Mutations in an antibody Fv against a Se/S carrier protein-like domain from Clostridiaceae, worked through one mutant at a time

The target is a putative Se/S carrier protein-like domain-containing protein from Clostridiaceae.

Target sequence: MSQQGFYVVVFDSTHHAISAEKQLKKEKIAFNVIPTPREITASCGLSIKFNAEVLGTVQKVVEQENIAVKGVYIIEKLHDRKRVTQVS

Starting design, an antibody Fv with each chain numbered sequentially: VH: EVQLVQSGAEVKKPGASVKVSCKASGYTITDSFMYWVRQAPGQGLEWIGEIAPKTGKTNFNEKFKSRATLTVDTSTSTAYLELSSLRSEDTAVYYCARGLTMDYWGQGTLVTVSS VL: DIQMTQSPSSLSASVGDRVTITCKASQNIYGNLAWFQQKPGKAPKGLIYSAKKLESGVPSRFSGSGSGTDFTLTISSLQPEDFATYYCQQHNPYSTTFGQGTKVEIK

The two are predicted to dock like this:
Amino acid sequence: MSQQGFYVVVFDSTHHAISAEKQLKKEKIAFNVIPTPREITASCGLSIKFNAEVLGTVQKVVEQENIAVKGVYIIEKLHDRKRVTQVS
Amino acid sequence: EVQLVQSGAEVKKPGASVKVSCKASGYTITDSFMYWVRQAPGQGLEWIGEIAPKTGKTNFNEKFKSRATLTVDTSTSTAYLELSSLRSEDTAVYYCARGLTMDYWGQGTLVTVSS
Amino acid sequence: DIQMTQSPSSLSASVGDRVTITCKASQNIYGNLAWFQQKPGKAPKGLIYSAKKLESGVPSRFSGSGSGTDFTLTISSLQPEDFATYYCQQHNPYSTTFGQGTKVEIK
């Protein structure tokens, strides 16, 4: 089976991570809270994982609600390795 | 329970402005985007714009961008749509709707524009 | 701009019928589609969001399917309260558009 990539929005502020989770939940956006991937240096250990379907919507929410993020990353599995690319 | 209660019907002449209010209760107004949609008699639904109540940031249907203003007064939990330079084709029922999914709608405000 | 085209524009059906309404997007919207019901003189009511998820309190006879550009609302066994106009709606990050509506009438 081919491995699929996923997106993660990463934070340096626990306050903004919590705000993002709250706003995304209230807007009924599909996501999971995960530990920040080890490949990404961040001050907050919580990140939000989501699929391409809602990428634009997540970006809209964090932008229009002034939620500070470290960045948005795509994580892809290639063979036995991960590729982490910052997309914003 | 979530409710959105809108202001009453308006009759306006061409060239005037109208300001429709939408009072939110049963949730904190800053927790969700607010959408504005209209429906001309016998017609479908037309999106006007949206506002992020916490920040005041907006997005508009290009058709309305030059004439529409969206605001929120968080102290009264009330969102407002102001539409200027009214024309007869602006005659419609105007709705506010909560959130990206538009899960709750106001009862609608009929705005009639006639000379 | 993403255009949403519903089919049919209207249909006549009897209580108990299976009703299918389609909605086609002019470009890929993934599953970012909602369905609404509107009765005369009333505000629209949300039925389905994210293409397939039922809004709270919506009867299980309503279901949504599809992804990408082609979407379907199905009413498995039409009830008297289901005679209404139905709209699909896409949610682009910074805009939204509705289909033109499908009127479901009693046969």

Everything below about structure or binding comes from computed models of the complex and the scores of their interfaces, not from experiments.

The first mutant carries two mutations, heavy Lys54Arg in CDR-H2 and heavy Leu100Ala in CDR-H3. It is a far poorer predicted binder than the starting design, so it is dropped. Heavy Lys54 lies against target Glu65, and Arg54 does more there, adding a salt bridge and a hydrogen bond to that residue's backbone. Heavy Leu100 sits against target Glu27 and Ile29 and makes a backbone hydrogen bond to Glu27; Ala100 keeps only a faint touch on Glu27. Heavy Phe33 also loses its own backbone bond to Glu27. The likely culprit is the lost bulk at position 100, since the contacts at 54 improve, but the two mutations came together and this mutant can't separate them.

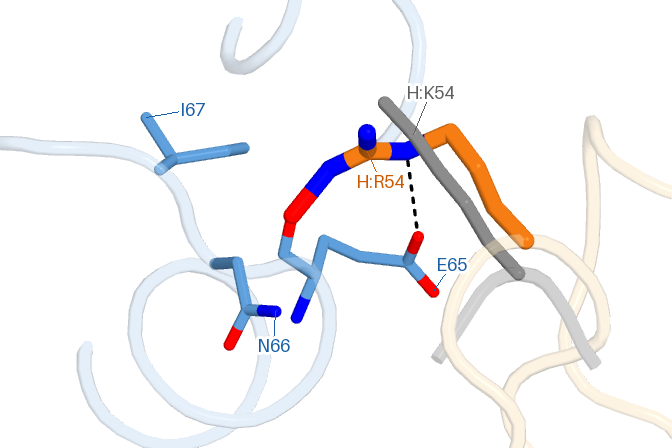
Close-up of heavy Lys54Arg near target Glu65, Asn66 and Ile67, with the old side chain gray, the new one orange and the target's residues blue. Throughout, dashed lines are the polar contacts of just the one model drawn; some don't hold up in repeat predictions, and the text doesn't count them.

Next is a single mutation in CDR-H2, heavy Ala52Ser. It is predicted to boost binding, and it becomes the working design. Heavy Ala52 only rests against target Gln64. Ser52 forms a hydrogen bond with target Glu65 instead, while heavy Phe33 now reaches Glu65 and heavy Lys54 forms a salt bridge with it. A plausible reading is that a small polar side chain suits this charged patch better than a methyl group does.

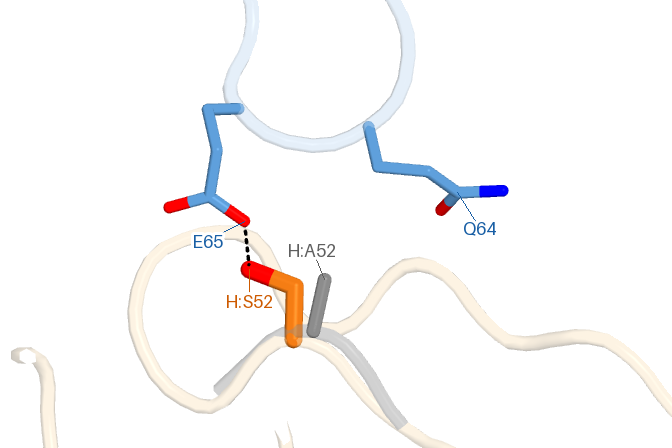
Close-up of heavy Ala52Ser with target Gln64 and Glu65.

The next mutant returns to CDR-H3 with heavy Leu100Asp. Predicted affinity falls steeply, and the working design stays as it was. Leu100 is the residue that lies against target Glu27 and Ile29 and bonds to Glu27 through its backbone. With Asp100, the model no longer settles on a reliable placement, so there are no new contacts to interpret. The chemistry still offers a sensible inference: a negative charge replaces a greasy side chain right beside the target's own negatively charged Glu27.

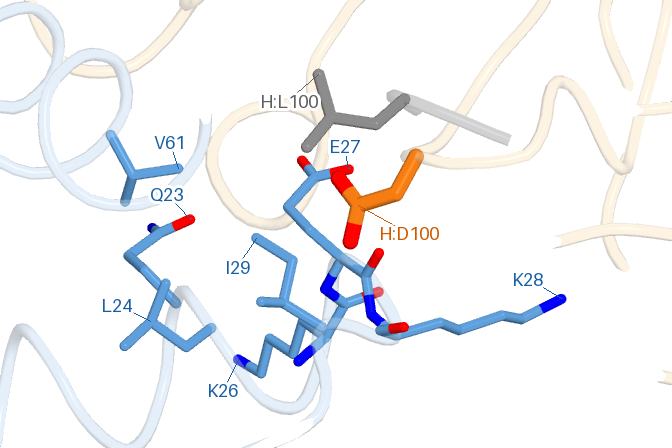
Close-up of heavy Leu100Asp, laid onto the earlier design's pose, with target Gln23, Leu24, Lys26, Glu27, Lys28, Ile29 and Val61.

Now a pair across both chains: heavy Leu100Ile in CDR-H3 and light Tyr94Trp in CDR-L3. The pair is predicted to be advantageous, and both mutations are carried forward. Heavy Ile100 keeps the backbone hydrogen bond to target Glu27 and the packing against it, though the contact with Ile29 is gone. Light Tyr94 does little in the working design beyond brushing target Gln59, whereas Trp94 lies across Lys60, Glu63 and Gln64. Heavy Thr58 also gains a backbone hydrogen bond to Gln64. The larger aromatic surface of Trp probably helps, but the gain belongs to the pair, as neither mutation was tried alone.

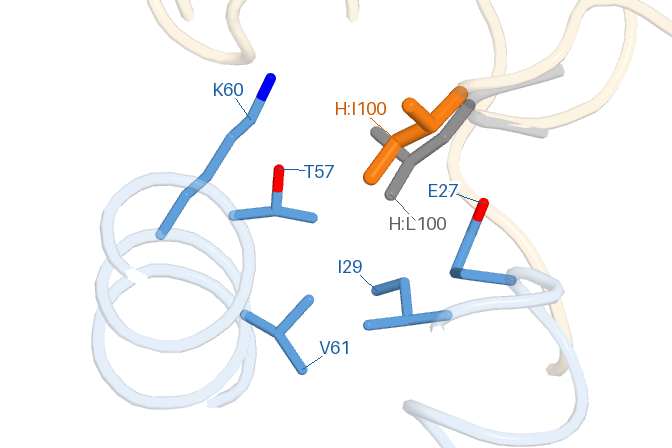
Close-up of heavy Leu100Ile with target Glu27, Ile29, Thr57, Lys60 and Val61.

Heavy Ile100Ala tests the same CDR-H3 position by itself. It is predicted to be badly damaging, and Ile100 stays. Ala100 still makes the backbone hydrogen bond to target Glu27, but the side-chain packing there disappears. Heavy Phe33 loses its backbone bond to Glu27 as well, and the salt bridge from heavy Asp31 moves from target Lys26 to Lys22. This is the cleaner test that the opening double mutant couldn't give: with nothing else changed, trimming position 100 to a methyl group is enough for a large predicted loss. The missing hydrophobic bulk is the likeliest reason, because the backbone bond survives.

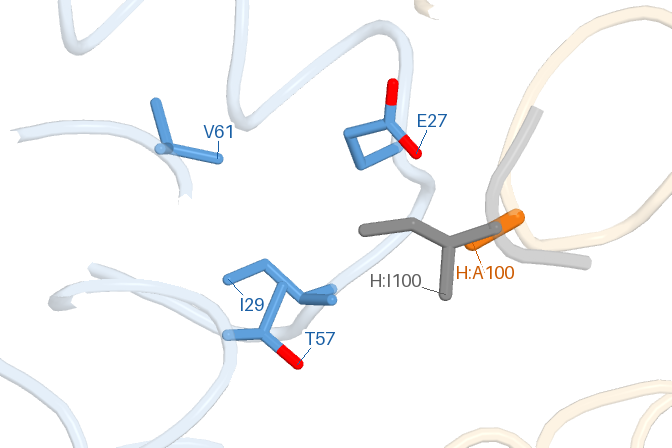
Close-up of heavy Ile100Ala with target Glu27, Ile29, Thr57 and Val61.

The next mutant combines heavy Asp31Ile in CDR-H1 with heavy Gly99Asp in CDR-H3. It is a far poorer predicted binder and is not kept. In the working design, heavy Asp31 forms a salt bridge with target Lys26 and packs against it, while heavy Gly99 just grazes target Glu27. Neither replacement has a dependable position in the model. Charge may explain the result, since one mutation removes a negative group facing a lysine and the other places one next to a glutamate. How much each contributes is unknown.

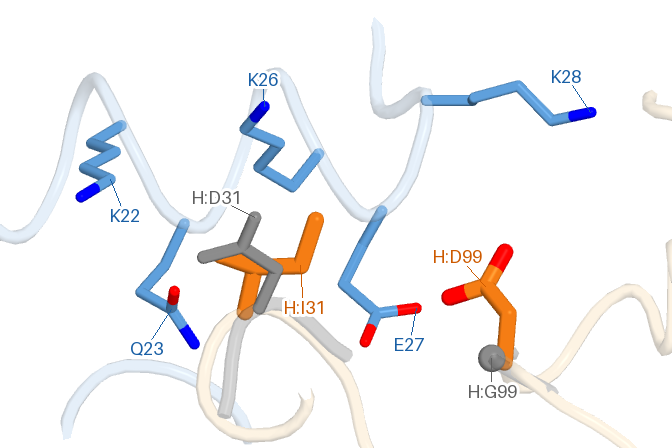
Close-up of heavy Asp31Ile and heavy Gly99Asp, laid onto the earlier design's pose, with target Lys22, Gln23, Lys26, Glu27 and Lys28.

Position 31 comes up again in heavy Asp31Leu, this time paired with heavy Thr55Lys in CDR-H2. The pair is predicted to diminish binding, so the working design is unchanged. Leu31 still lies against target Lys26 but can't form the salt bridge. Heavy Thr55 had a side-chain hydrogen bond to the backbone of target Gln64 and touched Glu65 and Asn66; Lys55 keeps to Glu65, with a backbone hydrogen bond, and lets go of the other two. Heavy Ser52 picks up new contacts with Gln64 and Glu65, yet heavy Lys57 and Thr58 lose hydrogen bonds to Glu63 and Gln64. The lost charge pairing at Lys26 probably matters, though Thr55Lys may share the blame.

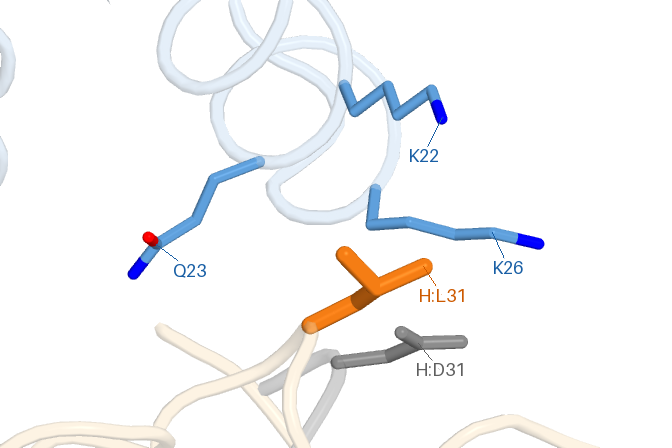
Close-up of heavy Asp31Leu with target Lys22, Gln23 and Lys26.

Heavy Ser52Tyr puts a large aromatic ring where the working design has a small serine in CDR-H2. Predicted affinity falls by a wide margin, and Ser52 remains. Ser52 is the residue that hydrogen-bonds to target Glu65. The model can't place Tyr52 with any certainty, so the contacts themselves explain little. The simplest guess is size: this spot may not have room for a ring.

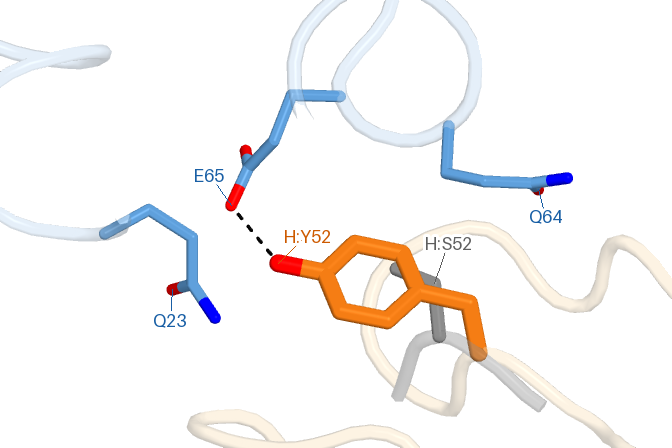
Close-up of heavy Ser52Tyr with target Gln23, Gln64 and Glu65.

Another double mutant follows, heavy Asp31Gln with heavy Ile100Lys. It is a poorer predicted binder, and neither mutation is kept. Gln31 stays against target Lys26 but, being neutral, gives up the salt bridge. Lys100 holds the backbone bond to target Glu27 and touches both Glu27 and Thr57, yet no salt bridge to Glu27 appears in the model. Backbone hydrogen bonds from heavy Phe33 to Glu27 and from heavy Thr58 to Gln64 are lost too. An uncharged residue at 31 and a charged one at 100 both look like poor trades, but the result can't be divided between them.

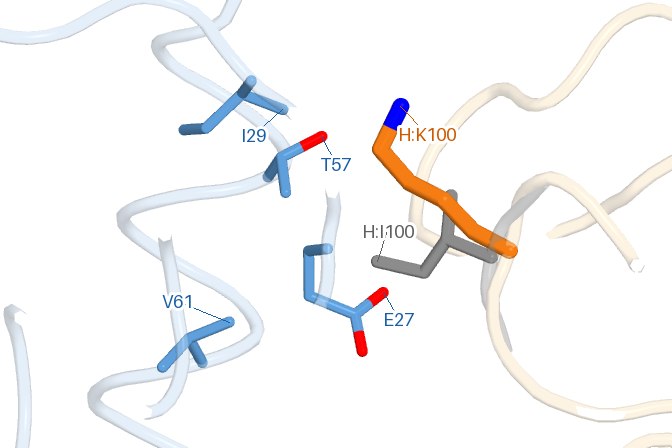
Close-up of heavy Ile100Lys with target Glu27, Ile29, Thr57 and Val61.

Heavy Ser32Asn is a single mutation in CDR-H1, beside Asp31. It is predicted to be advantageous and joins the working design. Ser32 makes only light contact with target Lys26 and Glu27. Asn32 rests against both, and its side chain forms hydrogen bonds to Glu27 and to the backbone of Lys26. The longer polar side chain, with its amide group, presumably reaches partners that serine does not.

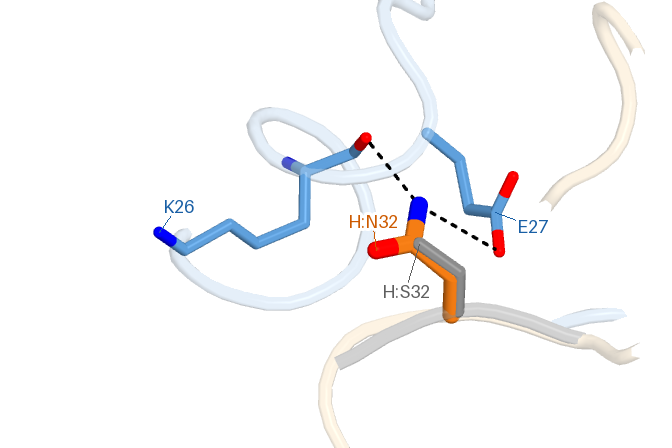
Close-up of heavy Ser32Asn with target Lys26 and Glu27.

On the light chain, the next mutant has Pro93Leu in CDR-L3, right beside Trp94. It is predicted to diminish binding, and Pro93 is retained. Light Pro93 packs against target Gly56, Thr57 and Lys60 and makes a backbone hydrogen bond to Lys60. Leu93 keeps only the contact with Gly56. Heavy Asp31 and Lys54 gain polar contacts with target Gln23 and Glu65, evidently without making up the difference. Leucine is just as greasy as proline, so the problem is more likely the lost fit and backbone bond than polarity.

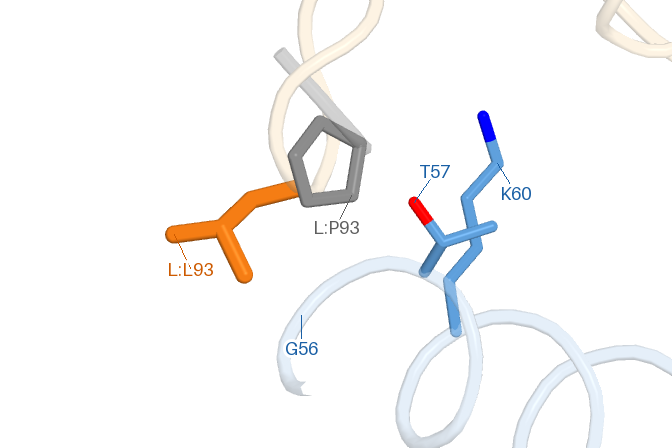
Close-up of light Pro93Leu with target Gly56, Thr57 and Lys60.

Heavy Phe33Ile in CDR-H1 and heavy Glu50Ser in CDR-H2 arrive together. The pair is a poorer predicted binder, so both original residues stay. Heavy Phe33 spreads over target Glu27, Lys60, Val61 and Gln64; Ile33 retains the backbone bond to Glu27 but none of that packing. Heavy Glu50 forms a salt bridge with target Lys60, and Ser50 has no steady contact with the target at all. New hydrogen bonds from heavy Lys57 and Asn59 to Gln64 don't rescue it. Lost aromatic surface and lost charge pairing are both reasonable explanations, and this mutant can't rank them.

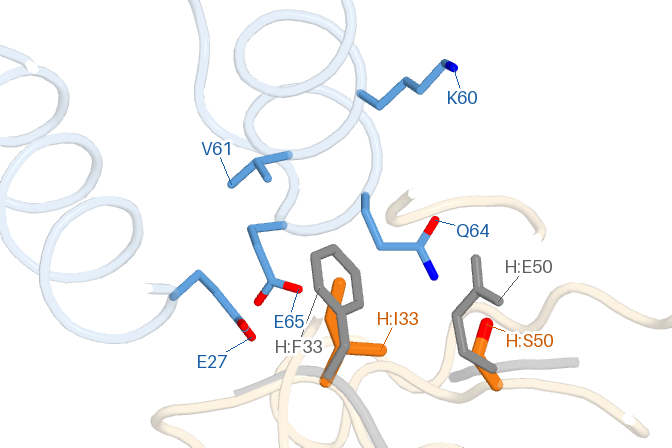
Close-up of heavy Phe33Ile and heavy Glu50Ser with target Glu27, Lys60, Val61, Gln64 and Glu65.

Position 33 changes again in heavy Phe33Asn, alongside heavy Lys54Arg. This pair is also predicted to be damaging and goes no further. Asn33 keeps the backbone bond to target Glu27 and gains a hydrogen bond to Gln64, but the broad packing of the ring is gone. Arg54 looks good on paper, with a salt bridge to Glu65 and a hydrogen bond to Gln23, where Lys54 made only loose contact. Since the contacts at 54 improve, the loss of the aromatic ring is the likelier cause, though the pairing leaves that unproven.

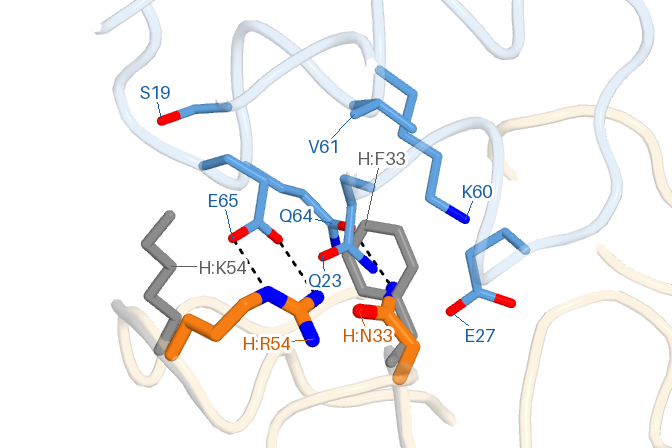
Close-up of heavy Phe33Asn and heavy Lys54Arg with target Ser19, Gln23, Glu27, Lys60, Val61, Gln64 and Glu65.

Light Gly31Ala adds a single methyl group in CDR-L1. It is predicted to be tolerated, with binding about the same, and the working design keeps Gly31. Both Gly31 and Ala31 only skim target Glu53, which fits the lack of any real change.

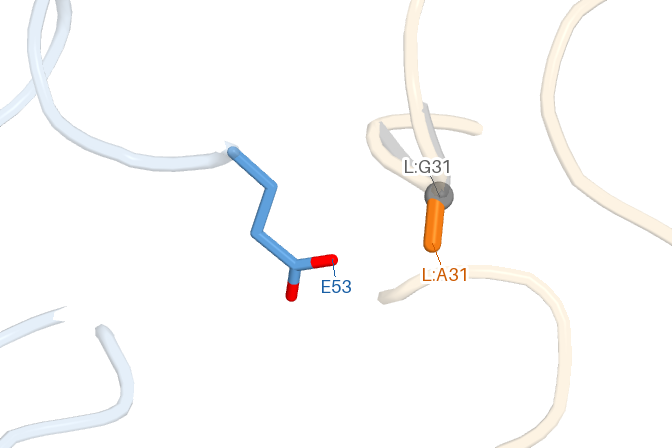
Close-up of light Gly31Ala with target Glu53.

Heavy Ser52Arg brings a long, positively charged side chain to CDR-H2. Predicted affinity falls, and Ser52 stays. Arg52 lies against target Gln64 and Glu65, but the hydrogen bond that Ser52 makes to Glu65 is gone, and no salt bridge replaces it in the model. Opposite charge alone is apparently not enough here; the bulk of arginine may be a poor match for the site.

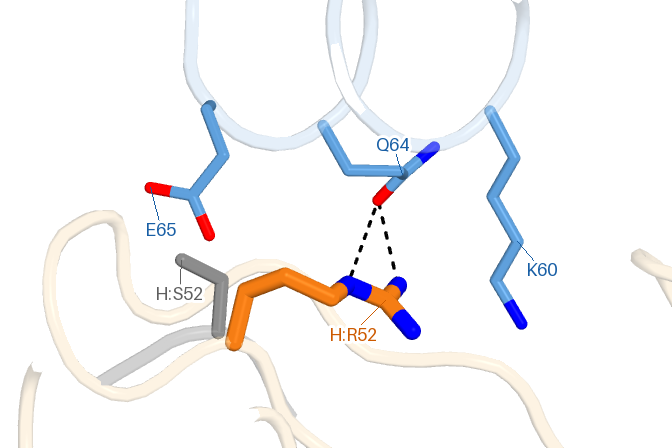
Close-up of heavy Ser52Arg with target Lys60, Gln64 and Glu65.

The best design overall is therefore the one with heavy Ser32Asn, heavy Ala52Ser, heavy Leu100Ile and light Tyr94Trp, and it is a far better predicted binder than the start.

Final design: VH: EVQLVQSGAEVKKPGASVKVSCKASGYTITDNFMYWVRQAPGQGLEWIGEISPKTGKTNFNEKFKSRATLTVDTSTSTAYLELSSLRSEDTAVYYCARGITMDYWGQGTLVTVSS VL: DIQMTQSPSSLSASVGDRVTITCKASQNIYGNLAWFQQKPGKAPKGLIYSAKKLESGVPSRFSGSGSGTDFTLTISSLQPEDFATYYCQQHNPWSTTFGQGTKVEIK

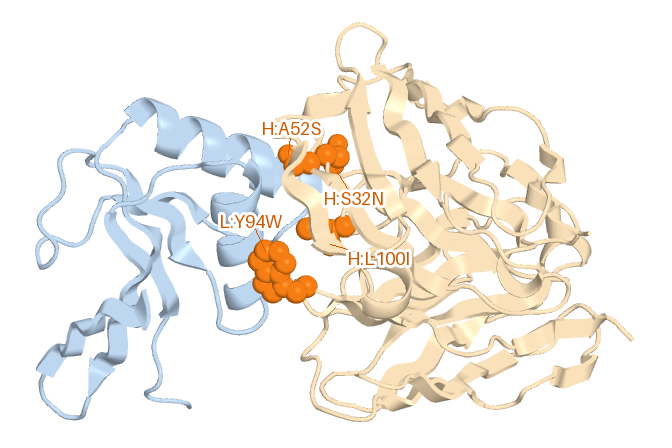
The whole final complex, with the target pale blue, the binder pale orange and the side chains that differ from the start shown as orange spheres.

So what does this target want from a binder? The predictions favor a heavy chain that matches a surface rich in lysine and glutamate around a few greasy spots. At heavy 100, they favor a bulky hydrophobic residue against target Glu27: alanine and aspartate each do badly alone, and lysine does no better in a pair. At heavy 52, small and polar is favored for reaching Glu65, while tyrosine and arginine are both disfavored. At heavy 32, asparagine is favored for its hydrogen bonds to Lys26 and Glu27.

Other lessons are softer because mutations came together. Keeping Asp at heavy 31, opposite Lys22 and Lys26, looks wise, since every mutant with a neutral residue there fares worse, but always with a second mutation present. The same caution applies to the aromatic ring of heavy Phe33, to heavy Glu50 facing Lys60, and to light Trp94 over Lys60 and Gln64. Light Pro93 is better supported, as leucine was tried there alone. Heavy Lys54Arg remains unsettled: its contacts with Glu65 look stronger, but it only ever appears in losing pairs. The things to avoid, as the models see it, are extra negative charge near Glu27, bulk at heavy 52, and trading away the packing at heavy 100.